The target was a bacterial RNA polymerase sigma factor: MSKGHEKEKGNLNPDNTRQYDADSFNRLVLENQEKIYSLFRRMVASHDEADDLTQETFIKVYKNLSKFRRESAPFTWIYRIAVNTGINYLRRQKARQYIGLDSANLKSGDDVNHNSELTNRLLQKALKKISPKQQMVIILRSYQGLPFKEVANIMESTENAAKVNFSHALKSLKRVLENMGASYESM

The starting binder was a nanobody, numbered sequentially along its chain: QVQLQESGGGLVQAGGSLRLSCAASERISSFKAMGWFRQAPGREREFLAQITSKGDITYYAESVKDRTTISRDNAKNTVYLEMNNLNADDTGIYFCAAGKRRFSTKPDAYAYWGQGTQVTVSS

Computed backbone of the complex, before any changes:
């Protein structure tokens, strides 16, 4: 009998299950939407792309609220949906670039990004050159500030694997940044 | 240019209900989201509710969620706010806004604003 906590949480009765689901969704959006949007903004080029991915994530959360009520870690669950949504999007983008369907997905002439300093623009460009999973590990750990235990739960790995993957992702990012700096100076 | 016009404000008795409308000059389905805010005297604009253009997903500020409903009618190009069980703290100017970004409670996520409509709750 794992219901020792049920009476303490008995402020909601079974007849209010639909209202509880709506309250739960409202709270999840308010607590997480900026974090989820910020995660996608570091993965994609435009506000519209990040907004669309954010909406897709919360639509999926809404459709699966009954599963949410059974989760002991709702934060991890939302982030798994967001991570999978973002990785799948990036993989589709690379496939389209490979076959030339979206060659206009270029960074052509918009290098004067006005929302960041030059260093931030270089970092964002460098992030896009490493694998989607490496991007995600860096974003979750370095930009979102999540502990490795949480990163591992979100990425469905062990804590030790998350630490190793983060270390490898940082080395890859550093190498990309160095190549960008050396290439820039040789001009 | 997008124009938003609120109506339905005025004097309301404590315990009563508020029903506001917001007519848009363009199709409201073309925006990312529509929201309602309010501003009490001497305070900053406070988020109340948003409805998204896709999926008709609604969400509300915690302070008002139990007594507030946002809805829309695309055929009339109109967004509605209903709020029940009003009290003096609900007095203020109520604004309709059209959003550039879904799922945000911050005013800077909204590109277009109505002029606002005064609601006064009497005791």
């Amino acid at each position: 009998m794992s219901k020792g906590h049920e009476k303490e949480k008995g402020n909601l009765n079974p007849d209010n299950t639909r209202q509880y689901d709506a309250d739960s969704f409202n709270r999840l959006v308010l607590e997480n939407q900026e974090k989820i949007y910020s995660l996608f903004r570091r993965m994609v080029a435009s506000h519209d792309e990040a907004d669309d991915l954010t909406q897709e994530t919360f639509i999926k959360v809404y459709k699966n609220l009954s599963k949410f009520r059974r989760e002991s870690a709702p934060f991890t669950w939302i982030y798994r949906i967001a991570v999978n949504t973002g990785i799948n999007y990036l993989r589709r983008q690379k496939a389209r670039q490979y076959i030339g369907l979206d060659s206009a997905n270029l960074k052509s002439g918009d290098d004067v990004n006005h929302n960041s300093e030059l260093t931030n623009r270089l970092l964002q460009k460098a992030l896009k050159k490493i694998s989607p999973k490496q991007q995600m590990v860096i974003i979750l750990r370095s930009y979102q500030g999540l502990p490795f235990k949480e990163v591992a739960n979100i990425m469905e790995s062990t804590e030790n694997a998350a630490k190793v993957n983060f270390s490898h992702a940082l080395k890859s990012l550093k190498r990309v940044l160095e190549n960008m700096g050396a290439s820039y100076e040789s001009m | 240019q997008v124009q938003l016009q609120e109506s339905g404000g005025g004097l309301v008795q404590a315990g009563g209900s508020l029903r506001l409308s917001c007519a848009a000059s363009e199709r409201i389905s073309s925006f990312k989201a529509m929201g309602w805010f309010r501003q009490a005297p001497g305070r900053e604009r406070e988020f109340l509710a948003q409805i998204t253009s896709k999926g008709d997903i609604t969400y509300y500020a915690e302070s008002v969620k139990d007594r507030t409903t946002i809805s829309r009618d695309n055929a009339k190009n109109t967004v509605y706010l209903e709020m029940n069980n009003l009290n003096a703290d609900d007095t203020g100017i109520y604004f309709c806004a059209a959003g550039k970004r879904r799922f945000s409670t911050k005013p800077d996520a909204y590109a277009y604003w109505g002029q606002g409509t005064q609601v006064t709750v009497s005791s």

All structures and outcomes here came from computational prediction, and none was measured in an experiment.

The first variant, Thr52Asn/Phe103Arg, came out far behind the starting nanobody in the prediction. The binder's Thr52, in CDR2, had made no lasting contact, whereas Phe103, in CDR3, had rested against target Val29, Gln55 and Phe58. The variant could not be placed reliably on the target. A charge in that largely nonpolar patch was the likelier cause, although the two substitutions were not separated.

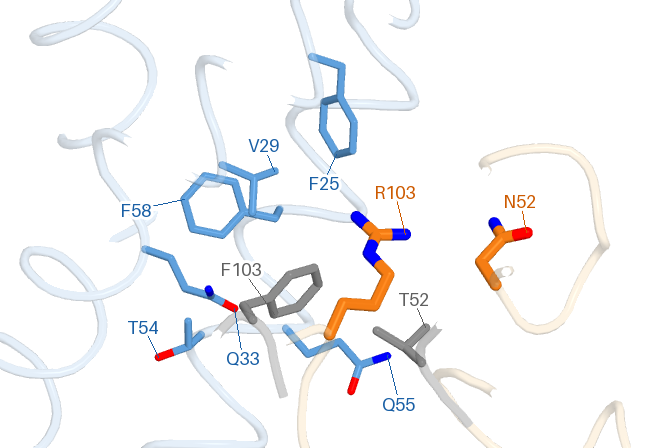
Phe103Arg and Thr52Asn, with old side chains in gray, new ones in orange, and target residues including Val29, Gln55 and Phe58 in blue. Only one of the repeated predictions is pictured each time, with dashes for its possible hydrogen bonds; the description keeps to bonds found in a majority of the models.

Thr52Val was predicted to boost binding. The valine only grazed target Gln55, but nearby binder Ile57 gained packing against target Tyr62, while binder Lys32 lost its salt bridge to target Asp52. Exchanging a hydroxyl for a methyl may have helped CDR2 settle against the target. This variant became the baseline.

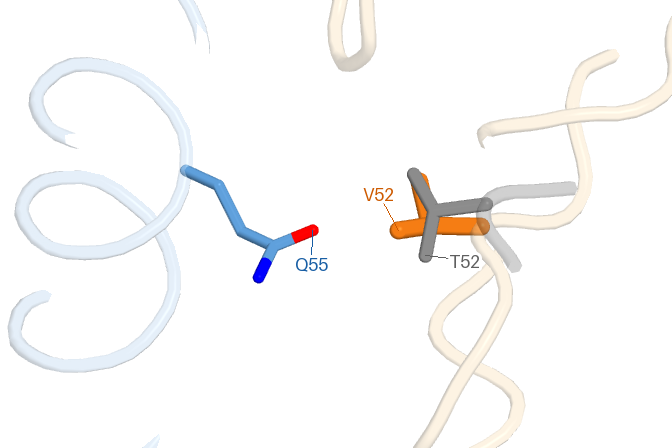
Thr52Val, shown with target Gln55.

Lys100Arg, in CDR3, gave a predicted loss. The lysine had brushed target His47 and Asp51, and the arginine kept only the faint contact with Asp51. The charge was unchanged, and such marginal contacts did not explain the result.

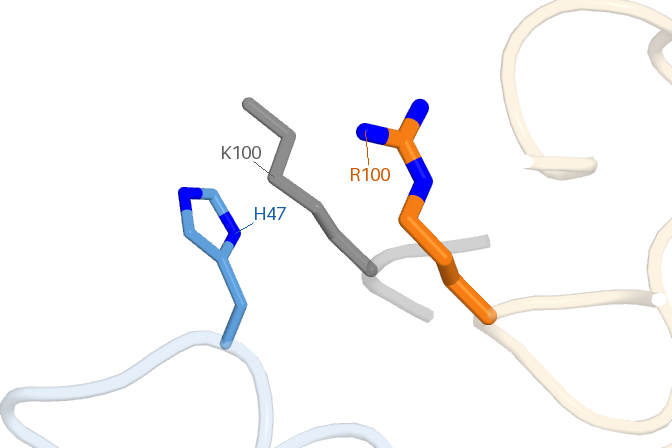
Lys100Arg, shown with target His47.

Phe103Leu was expected to hurt binding severely. In the baseline, the ring lay against target Phe25, Val29, Gln55 and Phe58. Leucine retained only Phe58 and picked up target Gln33, while binder Glu62 gained contact with target Leu30. The smaller side chain was still hydrophobic but apparently could not span the patch.

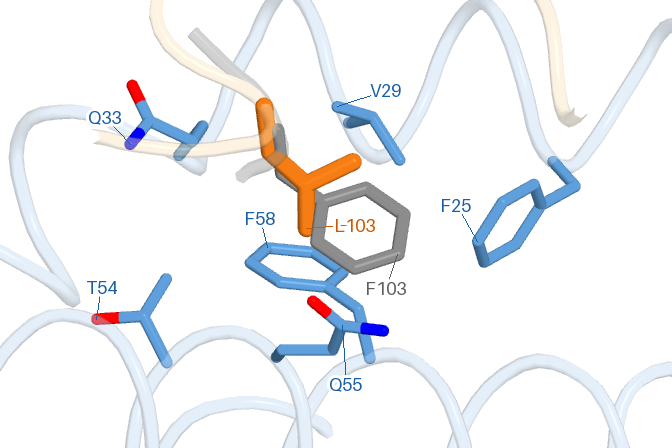
Phe103Leu among target Phe25, Val29, Gln33, Gln55 and Phe58.

Phe103Ile brought a large predicted loss. With a beta-branched side chain replacing the ring in that same patch, no dependable bound arrangement emerged. Together with the leucine result, this suggested that the site needed the size and flat face of phenylalanine as well as its hydrophobicity.

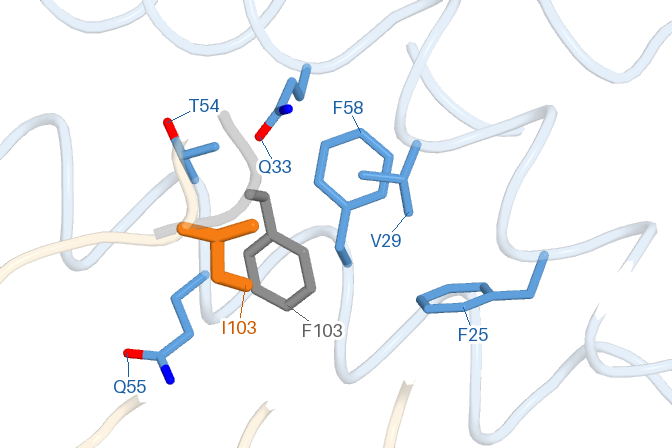
Phe103Ile among target Phe25, Val29, Gln55 and Phe58.

Lys32Tyr, in CDR1, was predicted to diminish binding sharply. The lysine had formed salt bridges with target Asp48 and Asp51, and the variant's position on the target was uncertain. A neutral, bulky ring was probably a poor partner for these clustered carboxylates.

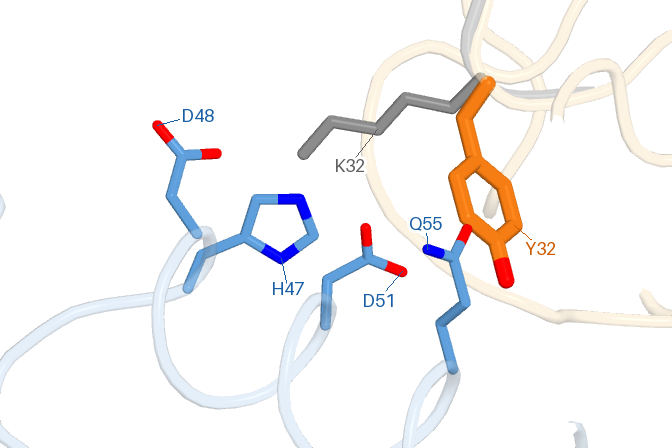
Lys32Tyr laid onto the baseline pose, with target His47, Asp48, Asp51 and Gln55.

Lys32Arg/Gly55Thr came out ahead in the prediction. Arginine kept the salt bridges to target Asp48 and Asp51, packed against both residues, and added a bridge to Asp52. In CDR2, the new threonine lightly touched target Ile59, where glycine had made no stable contact. A broad guanidinium group can engage several carboxylates at once, which plausibly helped, but neither substitution was tested alone. Both joined Thr52Val in the baseline.

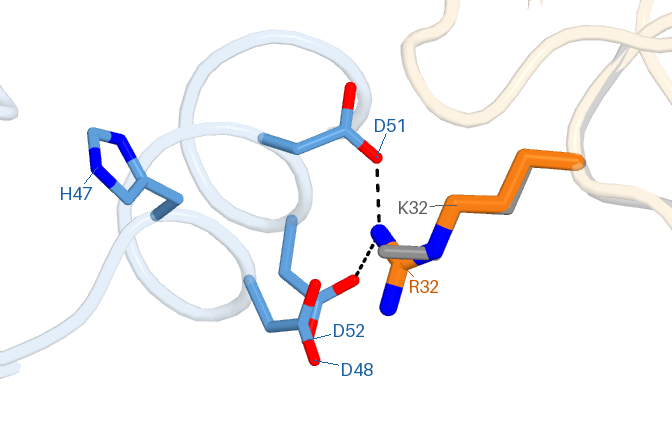
Lys32Arg, shown with target His47, Asp48, Asp51 and Asp52.

For Arg101Ser, in CDR3, the predicted loss was large. The arginine had paired with target Glu34 and leaned against Tyr37, and the variant had no convincing placement. Serine, short and neutral, presumably could replace neither the charge nor the packing.

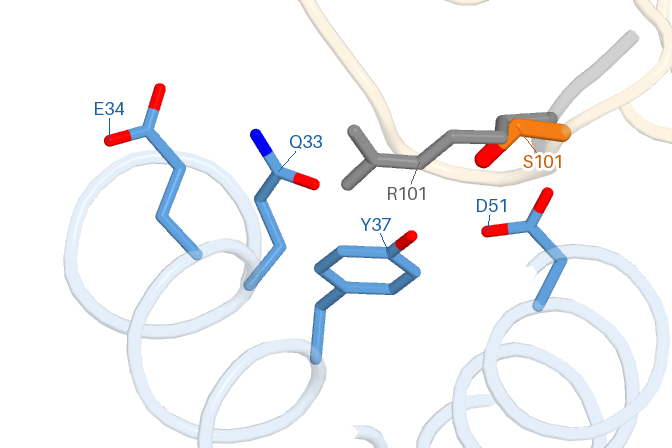
Arg101Ser, shown with target Gln33, Glu34, Tyr37 and Asp51.

Phe103Ser fell far behind the baseline in the prediction. Serine traded the ring's packing for hydrogen bonds to target Asp51 and Gln55, and the nanobody shifted. Binder Lys54 and Glu62 gained salt bridges to target Asp52 and Arg27, respectively, and binder Tyr59 met target Phe25. However, binder Arg101 lost target Glu34 and Tyr37, and binder Arg102 lost its backbone hydrogen bond to target Asp51. The new contacts evidently did not make up for those surrendered.

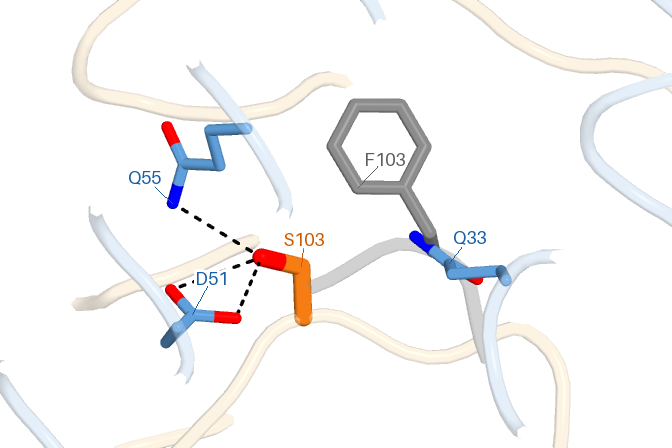
Phe103Ser with the old binder laid onto the new pose, alongside target Gln33, Asp51 and Gln55.

Arg32Glu/Ser104Arg was expected to hurt binding greatly. Binder Arg32 had bridged target Asp48, Asp51 and Asp52, while Ser104, in CDR3, had only skimmed target Gln33 and Glu34. No trustworthy complex was obtained. Repulsion between glutamate and the aspartates was a likely cause, though the bulky arginine at 104 may have contributed.

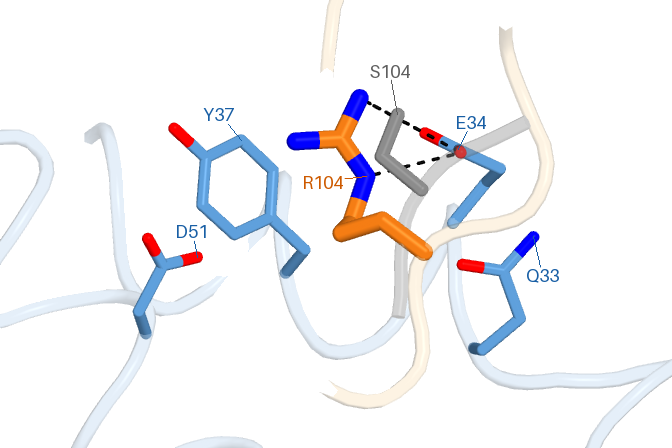
Ser104Arg, shown with target Gln33, Glu34, Tyr37 and Asp51.

Arg32His was predicted to diminish binding. Where arginine had engaged the target's aspartate cluster, histidine held no consistent contact. Being shorter and mostly uncharged at neutral pH, it probably lacked both the reach and the charge for that role.

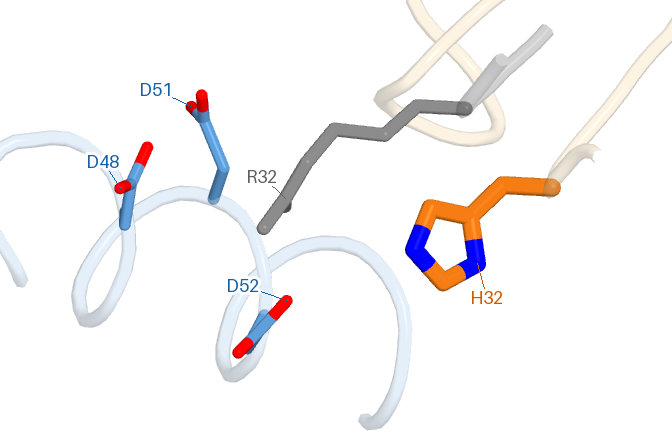
Arg32His, shown with target Asp48, Asp51 and Asp52.

Arg102Leu, in CDR3, produced a steep predicted loss. The arginine had made salt bridges to target Asp51 and Asp52, a backbone hydrogen bond to Asp51, and both a hydrogen bond and packing with Gln55. With leucine, the binding mode was unresolved, plausibly because a hydrocarbon side chain offered nothing to these polar groups.

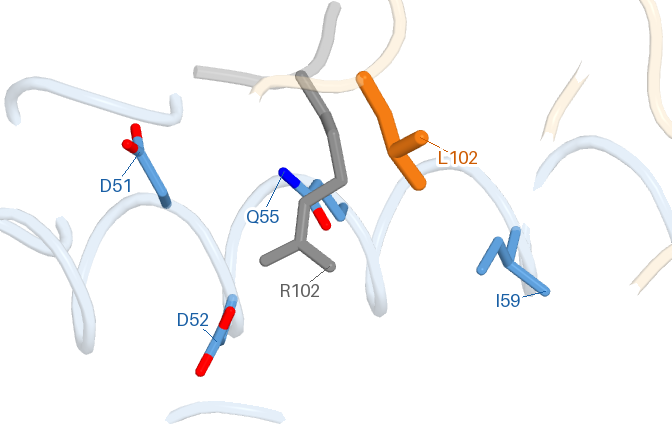
Arg102Leu, shown with target Asp51, Asp52, Gln55 and Ile59.

The prediction put Tyr59Phe/Ser104Asp far behind. In CDR2, phenylalanine preserved the tyrosine's packing with target Val29 and Leu30 and added Asn26. Aspartate kept the serine's faint contact with target Gln33 but not with Glu34, and binder Arg101 and Lys106 also lost their contacts with Glu34. This pattern suggested repulsion between the new carboxylate and that glutamate, although a cost from removing the tyrosine hydroxyl could not be excluded.

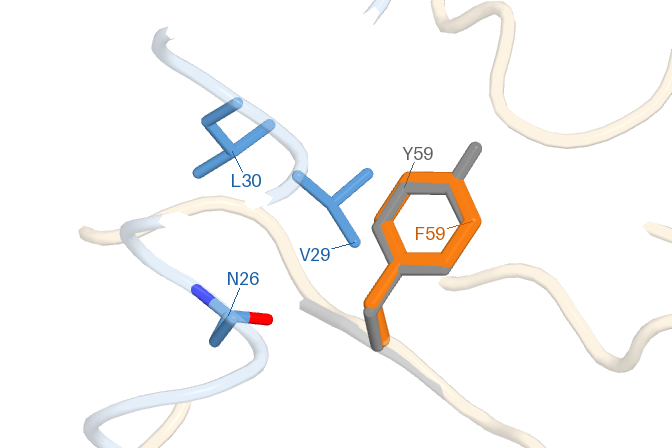
Tyr59Phe, shown with target Asn26, Val29 and Leu30.

Ser104Asn was expected to hurt binding. Asparagine formed a hydrogen bond to target Gln33 in place of serine's glancing contacts with Gln33 and Glu34. The contacts gave no clear reason for the loss, a reminder that an added hydrogen bond need not improve a design.

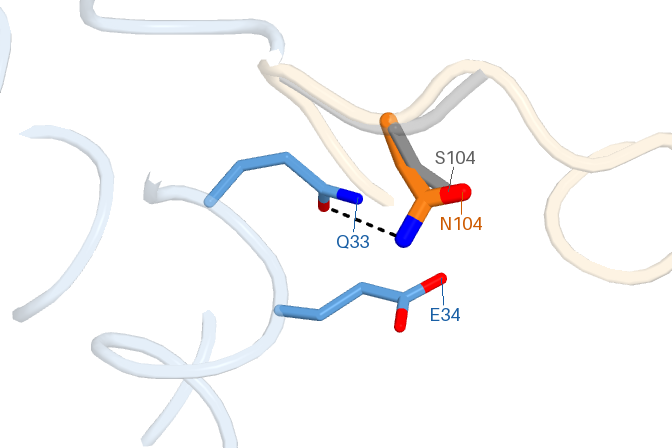
Ser104Asn, shown with target Gln33 and Glu34.

Phe103Asn/Ser104Tyr led to a large predicted loss. It removed the ring that lay against target Phe25, Val29, Gln55 and Phe58 and put another at the lightly engaged position next door. The complex could not be modelled with confidence, so the neighbouring ring apparently offered no rescue, though each substitution's share remained unknown.

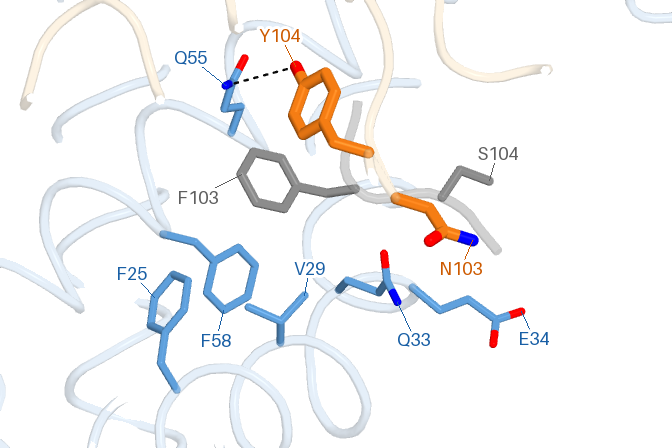
Phe103Asn/Ser104Tyr, shown with target Phe25, Val29, Gln33, Glu34, Gln55 and Phe58.

Phe103Lys was predicted to diminish binding heavily. Without the ring's packing, the nanobody found no well-defined position. Lysine has a long aliphatic stem, but it lacks a flat face, and burying its charged tip near target Phe25 and Phe58 would probably be costly.

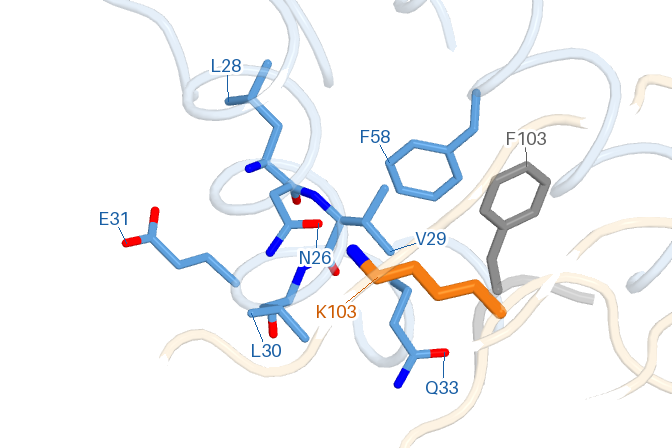
Phe103Lys laid onto the baseline pose, with target residues including Val29, Leu30, Gln33 and Phe58.

Arg102Tyr came out far behind in the prediction. The arginine's network with target Asp51, Asp52 and Gln55 gave way to an uncertain placement. Tyrosine can both pack and form hydrogen bonds, so this result, alongside that of leucine, pointed to a need for arginine's charge and reach.

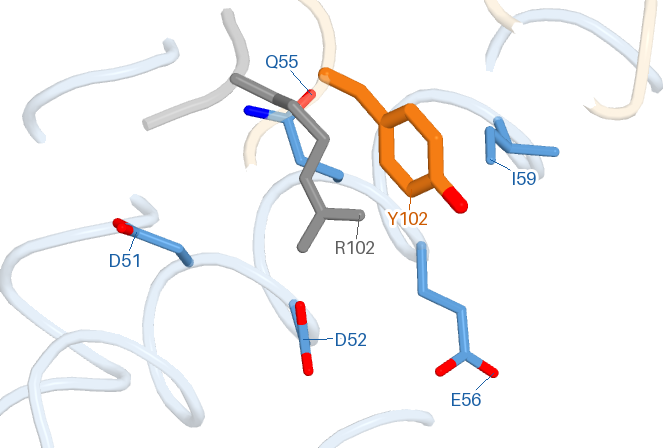
Arg102Tyr, shown with target Asp51, Asp52, Gln55, Glu56 and Ile59.

Thr105Ser, in CDR3, yielded a predicted gain. Threonine had only brushed target Leu30 and Gln33, whereas serine made backbone and side-chain hydrogen bonds with Gln33. Binder Tyr59 and Phe103 also gained hydrogen bonds to that glutamine, the latter through the backbone, while binder Arg32 lost its packing against target Asp48. Removing a methyl may have let the loop close around Gln33. The substitution was carried forward.

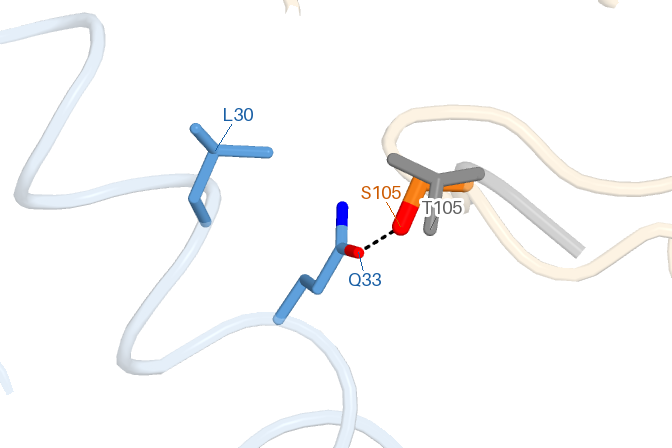
Thr105Ser, shown with target Leu30 and Gln33.

The best design overall carried Lys32Arg/Thr52Val/Gly55Thr/Thr105Ser and came out far ahead of the start in the prediction, with a confidently modelled interface.

Its sequence was: QVQLQESGGGLVQAGGSLRLSCAASERISSFRAMGWFRQAPGREREFLAQIVSKTDITYYAESVKDRTTISRDNAKNTVYLEMNNLNADDTGIYFCAAGKRRFSSKPDAYAYWGQGTQVTVSS

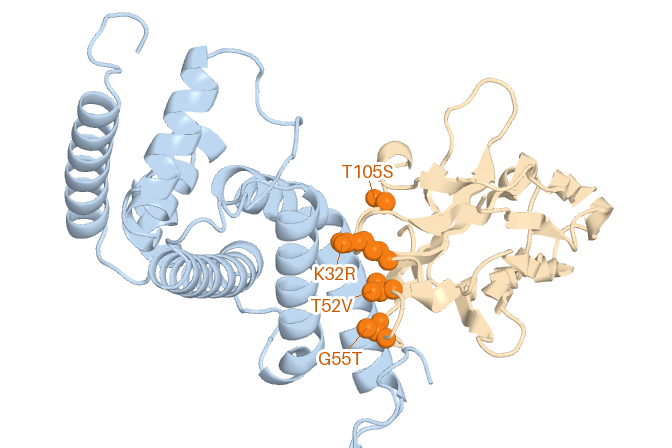
The whole final complex, with the target in pale blue, the binder in pale orange, and side chains that differ from the start as orange spheres.

The predictions favored a binder that met this helical surface with an aromatic anchor and well-placed positive charges. Binder Phe103 covered target Phe25, Val29, Gln55 and Phe58, while binder Ile57 and Tyr59 extended the nonpolar contact. Arginines at binder positions 32 and 102 suited the target's cluster of Asp48, Asp51 and Asp52, and another at 101 suited target Glu34 and Tyr37. Near target Gln33 and Glu34, small serines were preferred at binder positions 104 and 105. Valine at binder position 52 was expected to help, lysine was preferred to arginine at 100, and threonine at 55 was supported only in combination with Arg32.

The predictions disfavored aliphatic, polar or charged replacements for binder Phe103, removal of the positive charge at 32, 101 or 102, and probably anything larger than serine at 104. The predicted gains came from modest substitutions that preserved the anchor and those charges.